An arginine on the dTTP/UTP pyrophosphatase of Leptospira biflexa serovar Patoc stands between a loop with exposed backbone groups and a largely hydrophobic helical surface. This site is the target of a 64-residue minibinder. All structures and binding effects described here come from computation, and none has been measured.

Target sequence: MFVLKSASPRRKQILFDLGFDLKIDPEHIDESQKELESPLEYLERMVHSKLGTLFEPNNVYLAADTIVVYQNQILHKPIDTNDAFRILKILSGKNHSVFSGAALRHPNGTEYFYEETMIGFQNWNDFEINEYIKRSKPFDKAGSYGIQDKEGPVLQWIGSYTNVMGFPLRSFLSRHELWIGSWEERIMRRD

Starting binder: MTLMGYLLLMVAIALNPDLTKEEAIAQQEEVIKKFMRKVPKTPASERWLWVMKLYYNDSKYTPN

In silico complex, binder last:
């Protein structure tokens, strides 16, 4: 089985579309940031914590986490509409980074990797921000936005669209020897 | 060639140190065209094509 240690619908859909036979088994963890923890240190710690410790010889395990970083600070998921507005106002007309990290556990070990994507936002007024929040309800998303949202705030990016969706696809596929080979029949769906 | 085989060919092209970015992108386009010619349209093959196009577009926007 390919065991996804995430409840994210976007990550589930990406891996499903790649043809994996998925089991969804998220880990409950403390996601609070430690004092003096850098964004990349936090990302790596979250990914390993979400991966957990389960091991079955016929399984591959994957955990992922995504952070939005502006001026070396993590912009977490908004707690309510006012917080979503505050975050989107901070990012409006600015550039920021999205980092998605992943860890892949297989019988021969565990690999950690991450990707950075730089995002440029449209310069929105208060009305446009409020209309987007009503339309998108972006409360489950870091930075209070999704790159797939129609009429969304993303003007341009440098890097990977899938990384902004929450999965470092390019880095994952470049490591295909870790999850393909003799395991393919055990972790892929039959079509 | 398997459906995964086409995607992995795209990956091998992207990772080839002997190719410029422009050369890699052009070769990836040919892989997609070959897939569209040779692979029957099914729900599965359409999902794989979508993933291949995602990977292709990511290659275009990712720095060298």
């Amino acid at each position: 089985m390919f065991v996804l240690k995430s409840a994210s619908p976007r990550r589930k859909q990406i891996l499903f579309d790649l043809g994996f036979d998925l089991k969804i088994d998220p880990e409950h963890i403390d996601e609070s940031q430690k004092e003096l923890e850098s964004p990349l240190e936090y990302l790596e710690r979250m990914v390993h914590s979400k991966l957990g410790t389960l091991f079955e010889p016929n399984n591959v395990y994957l955990a992922a986490d995504t952070i939005v970083v502006y001026q070396n600070q993590i912009l977490h998921k908004p707690i309510d509409t006012n917080d979503a507005f505050r975050i989107l106002k901070i990012l409006s007309g600015k550039n920021h980074s999205v980092f998605s990290g992943a860890a892949l556990r297989h019988p021969n070990g565990t690999e950690y990797f991450y990707e950075e994507t730089m995002i440029g936002f449209q310069n929105w007024n208060d009305f446009e921000i409020n209309e987007y929040i009503k339309r998108s309800k972006p409360f489950d998303k870091a930075g209070s936005y999704g790159i797939q949202d129609k009429e969304g705030p993303v003007l341009q990016w440098i890097g990977s669209y899938t990384n902004v969706m929450g999965f470092p696809l390019r880095s994952f596929l470049s490591r295909h020897e870790l999850w393909i080979g003799s395991w393919e029949e055990r972790i892929m769906r039959r079509d | 060639m398997t459906l995964m085989g086409y995607l992995l060919l795209m990956v091998a092209i992207a990772l080839n140190p002997d190719l410029t970015k422009e050369e890699a992108i052009a070769q990836q386009e040919e892989v997609i065209k070959k897939f569209m010619r040779k692979v029957p349209k099914t729900p599965a093959s359409e999902r794989w094509l979508w993933v291949m196009k995602l990977y292709y577009n990511d290659s275009k926007y990712t720095p060298n």

Binder helix 1 lays M4, L7, L8, V11 and L15 against the surface around target L173 and I180. Helix 3 and the tail run from target D17 and L18 to the target's G159–T162 segment and the arginine, R170. Each mutant is made from, and compared with, the incumbent, the best design so far. Residues not marked as the target's belong to the binder.

## Mutant 1

R47->H + V51->T lowers predicted affinity sharply. In the incumbent, R47 forms a salt bridge with target D191, and V51 rests against target D17 and L18. The mutant cannot be placed reliably. Removing a charge and putting a hydroxyl beside a leucine could each be costly, and neither is kept.

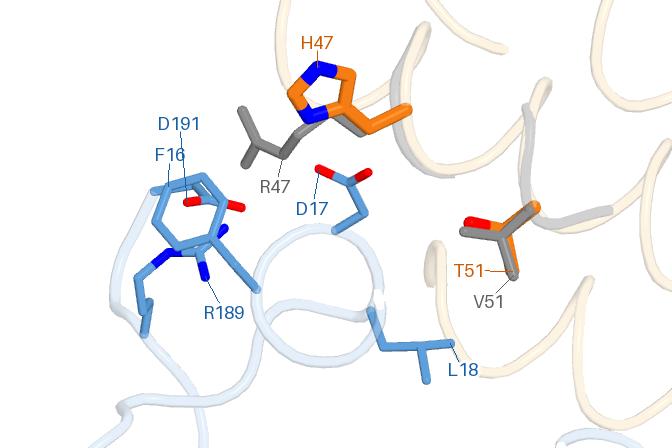
R47->H + V51->T is overlaid on the earlier pose, with old side chains gray, new ones orange, and target F16, D17, L18, R189 and D191 blue. Dashes in these pictures mark polar contacts in a single prediction; the text goes by what most predictions agree on, which may be fewer bonds.

## Mutant 2

D58->L comes out far behind in the prediction. The aspartate hydrogen-bonds to target S160, T162 and the backbone of target Y161. Leucine can make none of these side-chain bonds, which probably explains why no dependable binding mode emerges. D58 stays.

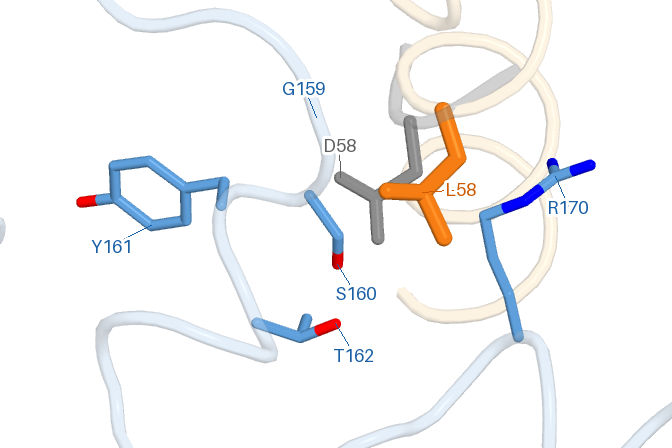
D58->L is superimposed on the earlier pose beside target G159–T162 and R170.

## Mutant 3

A44->N + L54->H underperforms greatly in silico and is dropped. A44 lies against target D191, and L54 against target T162. Both become more polar, but the mutant's placement is uncertain and their effects cannot be separated.

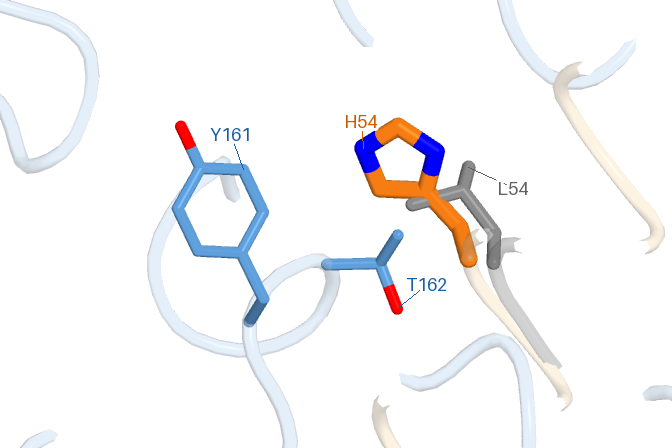
L54->H is shown with target Y161 and T162.

## Mutant 4

With W50->K + T62->Y, predicted affinity is much higher. W50 leaned against target D17, whereas lysine forms a salt bridge with it, plausibly a better match for a carboxylate. Y62 lies against target G159 and R170, giving up threonine's hydrogen bond to the target backbone, and D58 loses contact with target R170. Neither mutation can be credited alone, and both are carried forward.

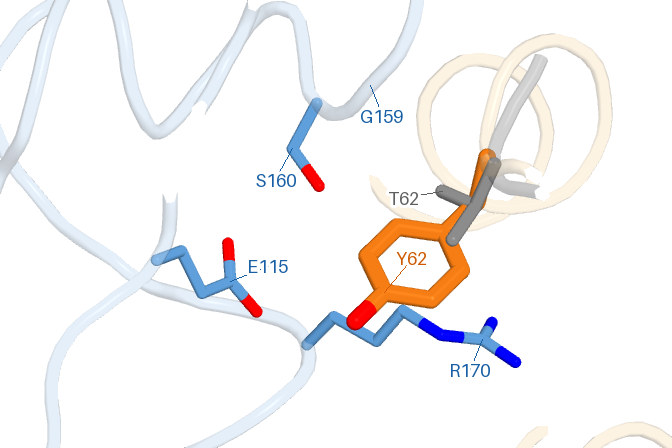
T62->Y appears with target E115, G159, S160 and R170.

## Mutant 5

W48->M increases predicted affinity and joins the incumbent. Both side chains contact target L18, but the slimmer, flexible methionine may let its neighbours settle more closely. Consistent with this, M4 gains contact with target L18 and W179 while leaving target M188, and D58 returns to target R170.

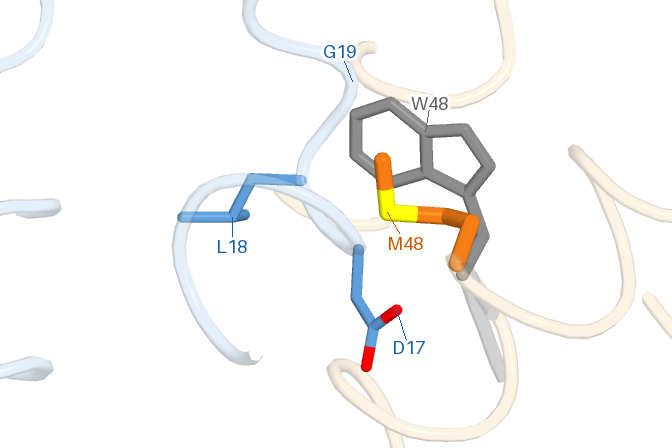
W48->M is drawn beside target D17, L18 and G19.

## Mutant 6

T2->S + Y62->S comes out ahead in the prediction and becomes the incumbent. Position 2 has no persistent target contact before or after. Where tyrosine rested against target R170, serine hydrogen-bonds to it and also to the backbone of target G159. Target R170 gains a bond to the N64 backbone and loses one to S59. Position 62 is the likelier cause, though it is not isolated.

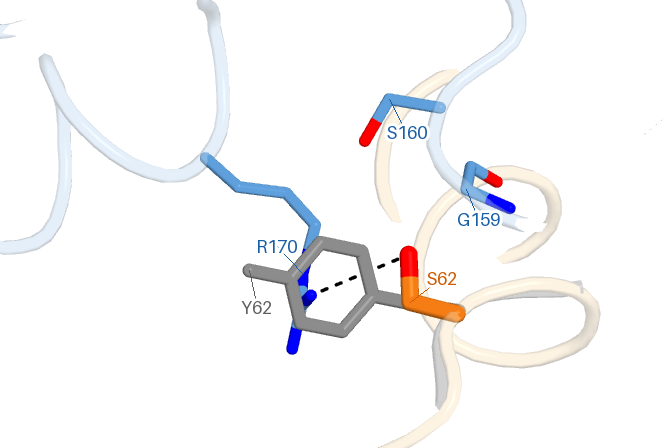
Y62->S is shown with target G159, S160 and R170.

## Mutant 7

R47->L + S62->V causes a large decrease in predicted affinity and is discarded. No trustworthy model of the complex results. These hydrocarbon side chains can reproduce neither the salt bridge from R47 to target D191 nor the hydrogen bonds from S62 to target G159 and R170, so either loss may matter.

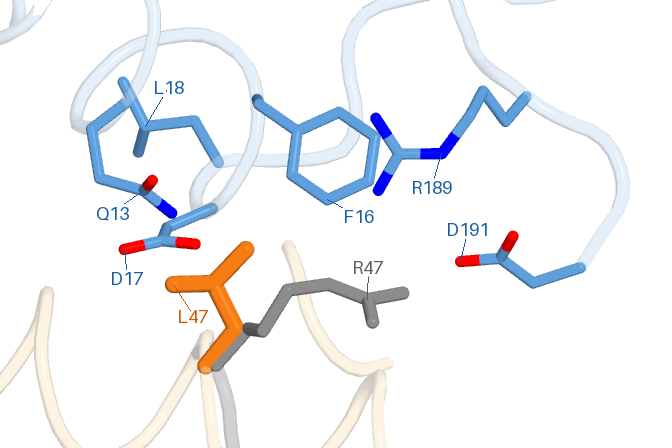
R47->L is overlaid on the earlier pose near target F16, D17, R189 and D191.

## Mutant 8

S59->V + S62->T leaves predicted affinity about the same. Valine makes fuller contact with target R170, which S59 only grazed. Threonine keeps a hydroxyl and the hydrogen bond to that arginine, although the bonds from position 62 to target G159 and from N64 to target R170 disappear. Gains and losses may cancel, and the incumbent stands.

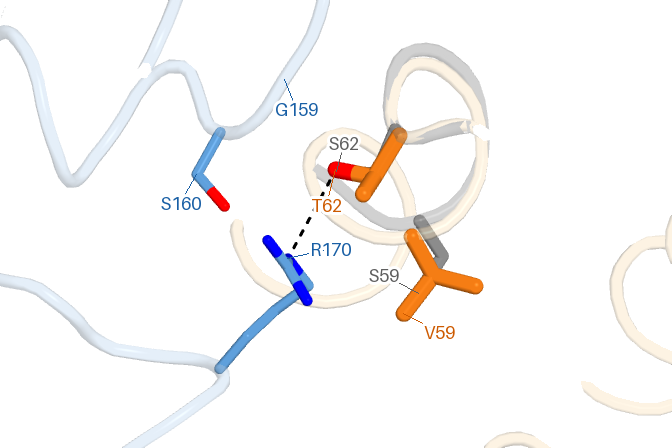
S59->V + S62->T appears beside target G159, S160 and R170.

## Mutant 9

K50->S + N57->I performs on a par with the incumbent in silico and is not adopted. The salt bridge to target D17 is lost, while I57 and L54 both settle against target Y161. The added hydrophobic contact may offset the lost charge pair, or both may matter little.

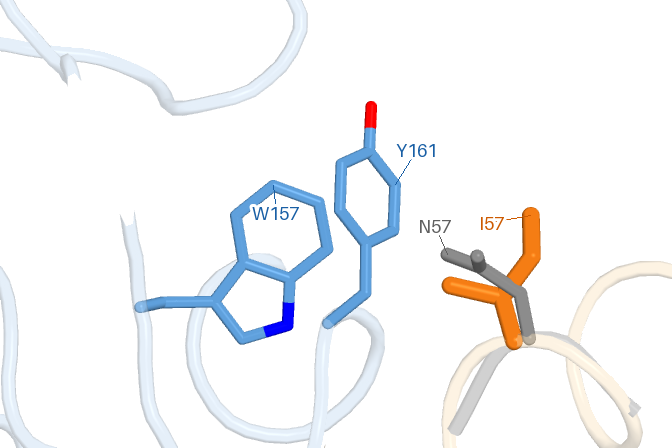
N57->I is drawn with target W157 and Y161.

## Mutant 10

After L7->I, predicted affinity is essentially unchanged. Isoleucine keeps the contact with target L173 and adds target L18, while M4 reaches target M188 and V51 reaches target L169. These extra contacts bring no evident benefit, and L7 remains.

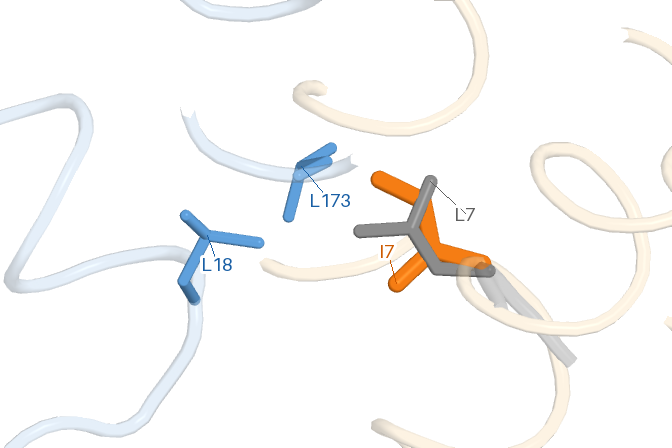
L7->I is shown with target L18 and L173.

## Mutant 11

Y61->F comes out level in the prediction. Either ring lies against target W157, and the main-chain hydrogen bond to target G159 persists. The tyrosine hydroxyl therefore seems dispensable, although Y61 is retained.

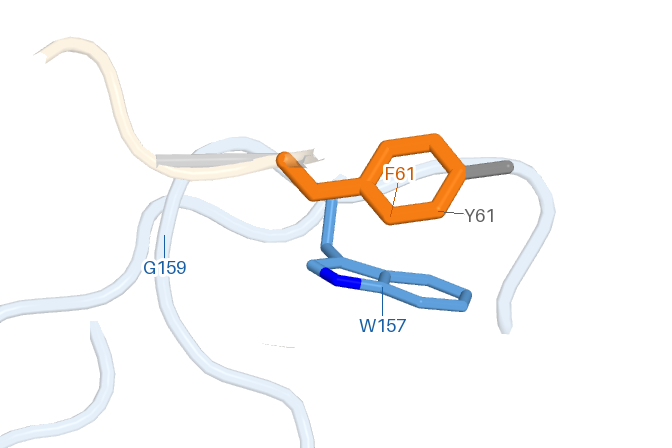
Y61->F appears with target W157 and G159.

## Mutant 12

For R47->Q + N64->D, predicted affinity is far lower. Glutamine hydrogen-bonds to the backbone of target D17 and touches target G19, but forfeits the salt bridge to target D191 and the contact with target F16. D64 loses the backbone hydrogen bond to target R170, and M4 shifts from target L18 to target W183. The missing charge pair is a plausible but unisolated cause, and neither mutation is kept.

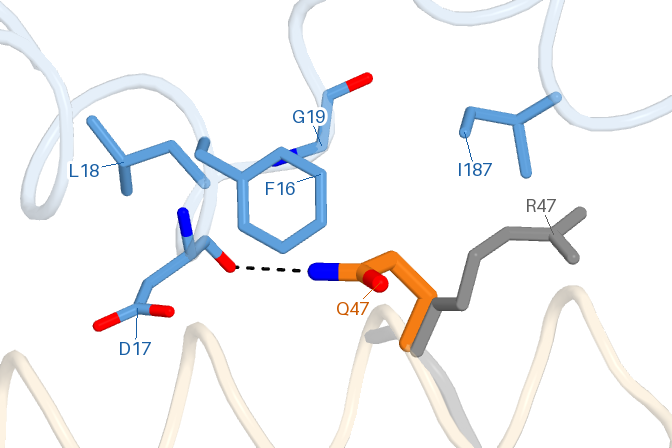
R47->Q is shown with the old binder overlaid on the new pose, near target F16–G19 and I187.

## Mutant 13

M4->G + L54->K underperforms by a wide margin in silico and is set aside. The mutant's position on the target is unresolved. Glycine removes the side chain that spanned target L18, W179 and I180 and may loosen helix 1, while lysine puts a charge where leucine met target T162.

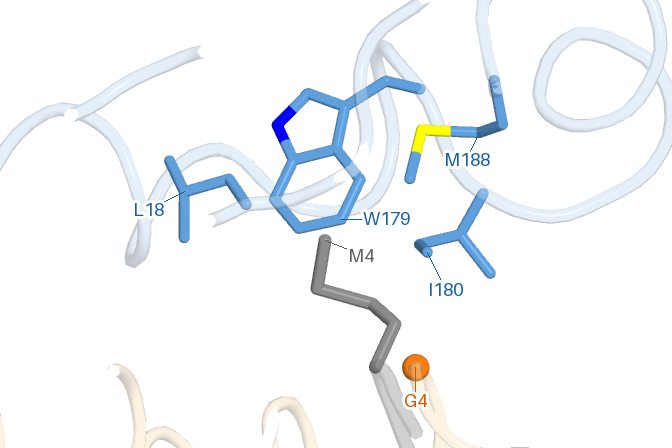
M4->G is drawn with target L18, W179, I180 and M188.

## Mutant 14

L8->M makes little difference to predicted affinity. Methionine still reaches target H176 but not target I180, and M4 loses target W179. Another long hydrophobic side chain appears acceptable here, but the incumbent keeps L8.

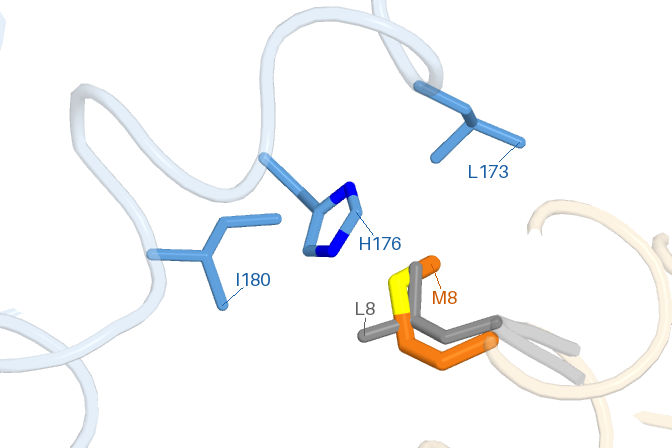
L8->M appears beside target L173, H176 and I180.

## Mutant 15

L54->H alone decreases predicted affinity. Histidine preserves the contact with target T162 and adds target Y161, and D58 gains a hydrogen bond to target S160, so the contacts do not explain the decline. Partial burial of a polar ring is one possibility. L54 stays.

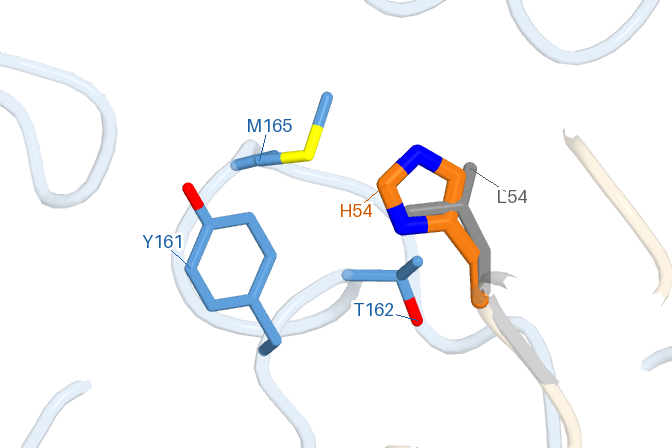
L54->H is shown with target Y161, T162 and M165.

## Mutant 16

L7->Y + L15->F falls far behind in the prediction and is dropped. The leucines sit against target L173 and S174, respectively. Larger, rigid rings may crowd this face of helix 1, but the mutant yields no reliable complex in which to check.

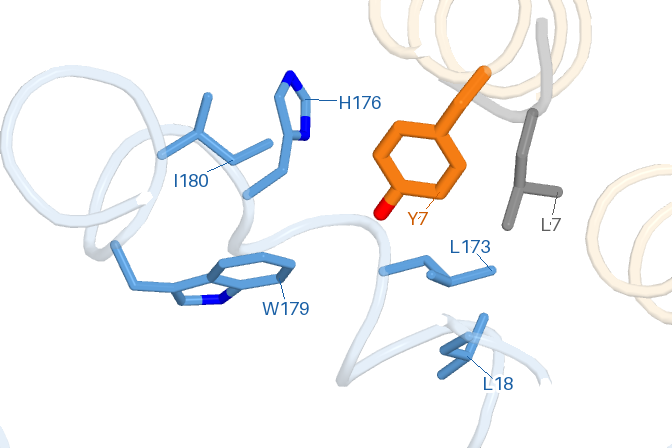
L7->Y is drawn among target L18, L173, H176, W179 and I180.

## Mutant 17

V51->I + P63->N roughly matches the incumbent in silico. Isoleucine keeps the contacts with target D17 and L18 and extends to target I14, suggesting room for an extra carbon. Position 63 only brushes target I158 in either form. Neither mutation is carried forward.

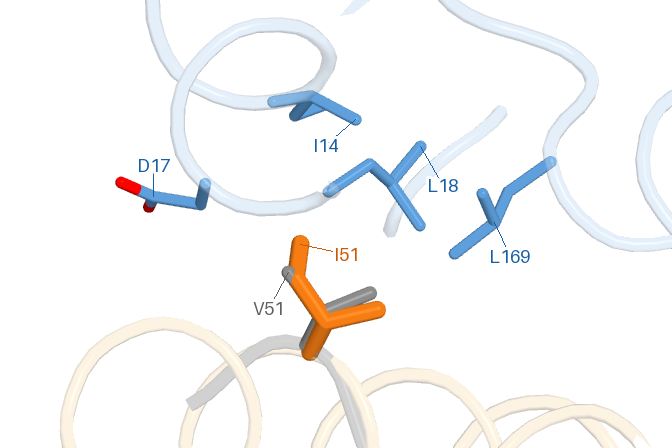
V51->I appears with target I14, D17, L18 and L169.

## Mutant 18

With L8->V + L15->V, predicted affinity decreases steeply. V8 no longer reaches target H176 or I180, and V15 trades target S174 for a marginal contact with target R170. Farther away, M4 loses target W179 and S62 loses its hydrogen bond to target G159, among other shifts. Valine may be too short to seat helix 1, and it also favors helices less than leucine does. Both leucines stay.

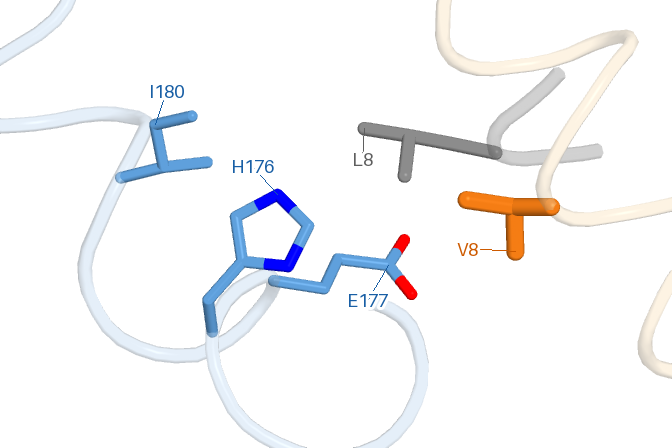
L8->V is shown beside target H176, E177 and I180.

## What the predictions favor

The best design overall is mutant 6, which carries T2->S + W48->M + W50->K + T62->S relative to the start. Its predicted affinity is far higher than the starting binder's, and its interface is modelled with confidence.

Final binder: MSLMGYLLLMVAIALNPDLTKEEAIAQQEEVIKKFMRKVPKTPASERMLKVMKLYYNDSKYSPN

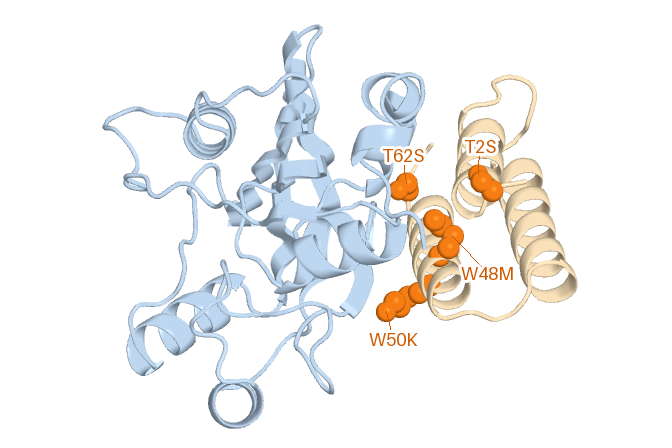
The final complex shows the target in pale blue and the binder in pale orange, with side chains that differ from the start as orange spheres.

On helix 1, the predictions favor aliphatic side chains with enough reach: M4 against target L18, W179 and I180, and L7, L8, V11 and L15 along the surface around target L173. Isoleucine at 7 and methionine at 8 are tolerated. On helix 3, they prefer methionine to tryptophan at 48 and leucine to histidine at 54, and accept valine or isoleucine at 51 and tyrosine or phenylalanine at 61.

The favored polar contacts are D58 at target S160–T162, a small hydroxyl side chain at 62 for target R170, and R47 opposite target D191, although R47 changes only in double mutants. K50 complements target D17 but is replaceable by serine when I57 accompanies it. The predictions argue most directly against leucine at 58. On the evidence of paired mutations, they also disfavor replacing R47, and shortening the contact residues of helix 1 or making them aromatic.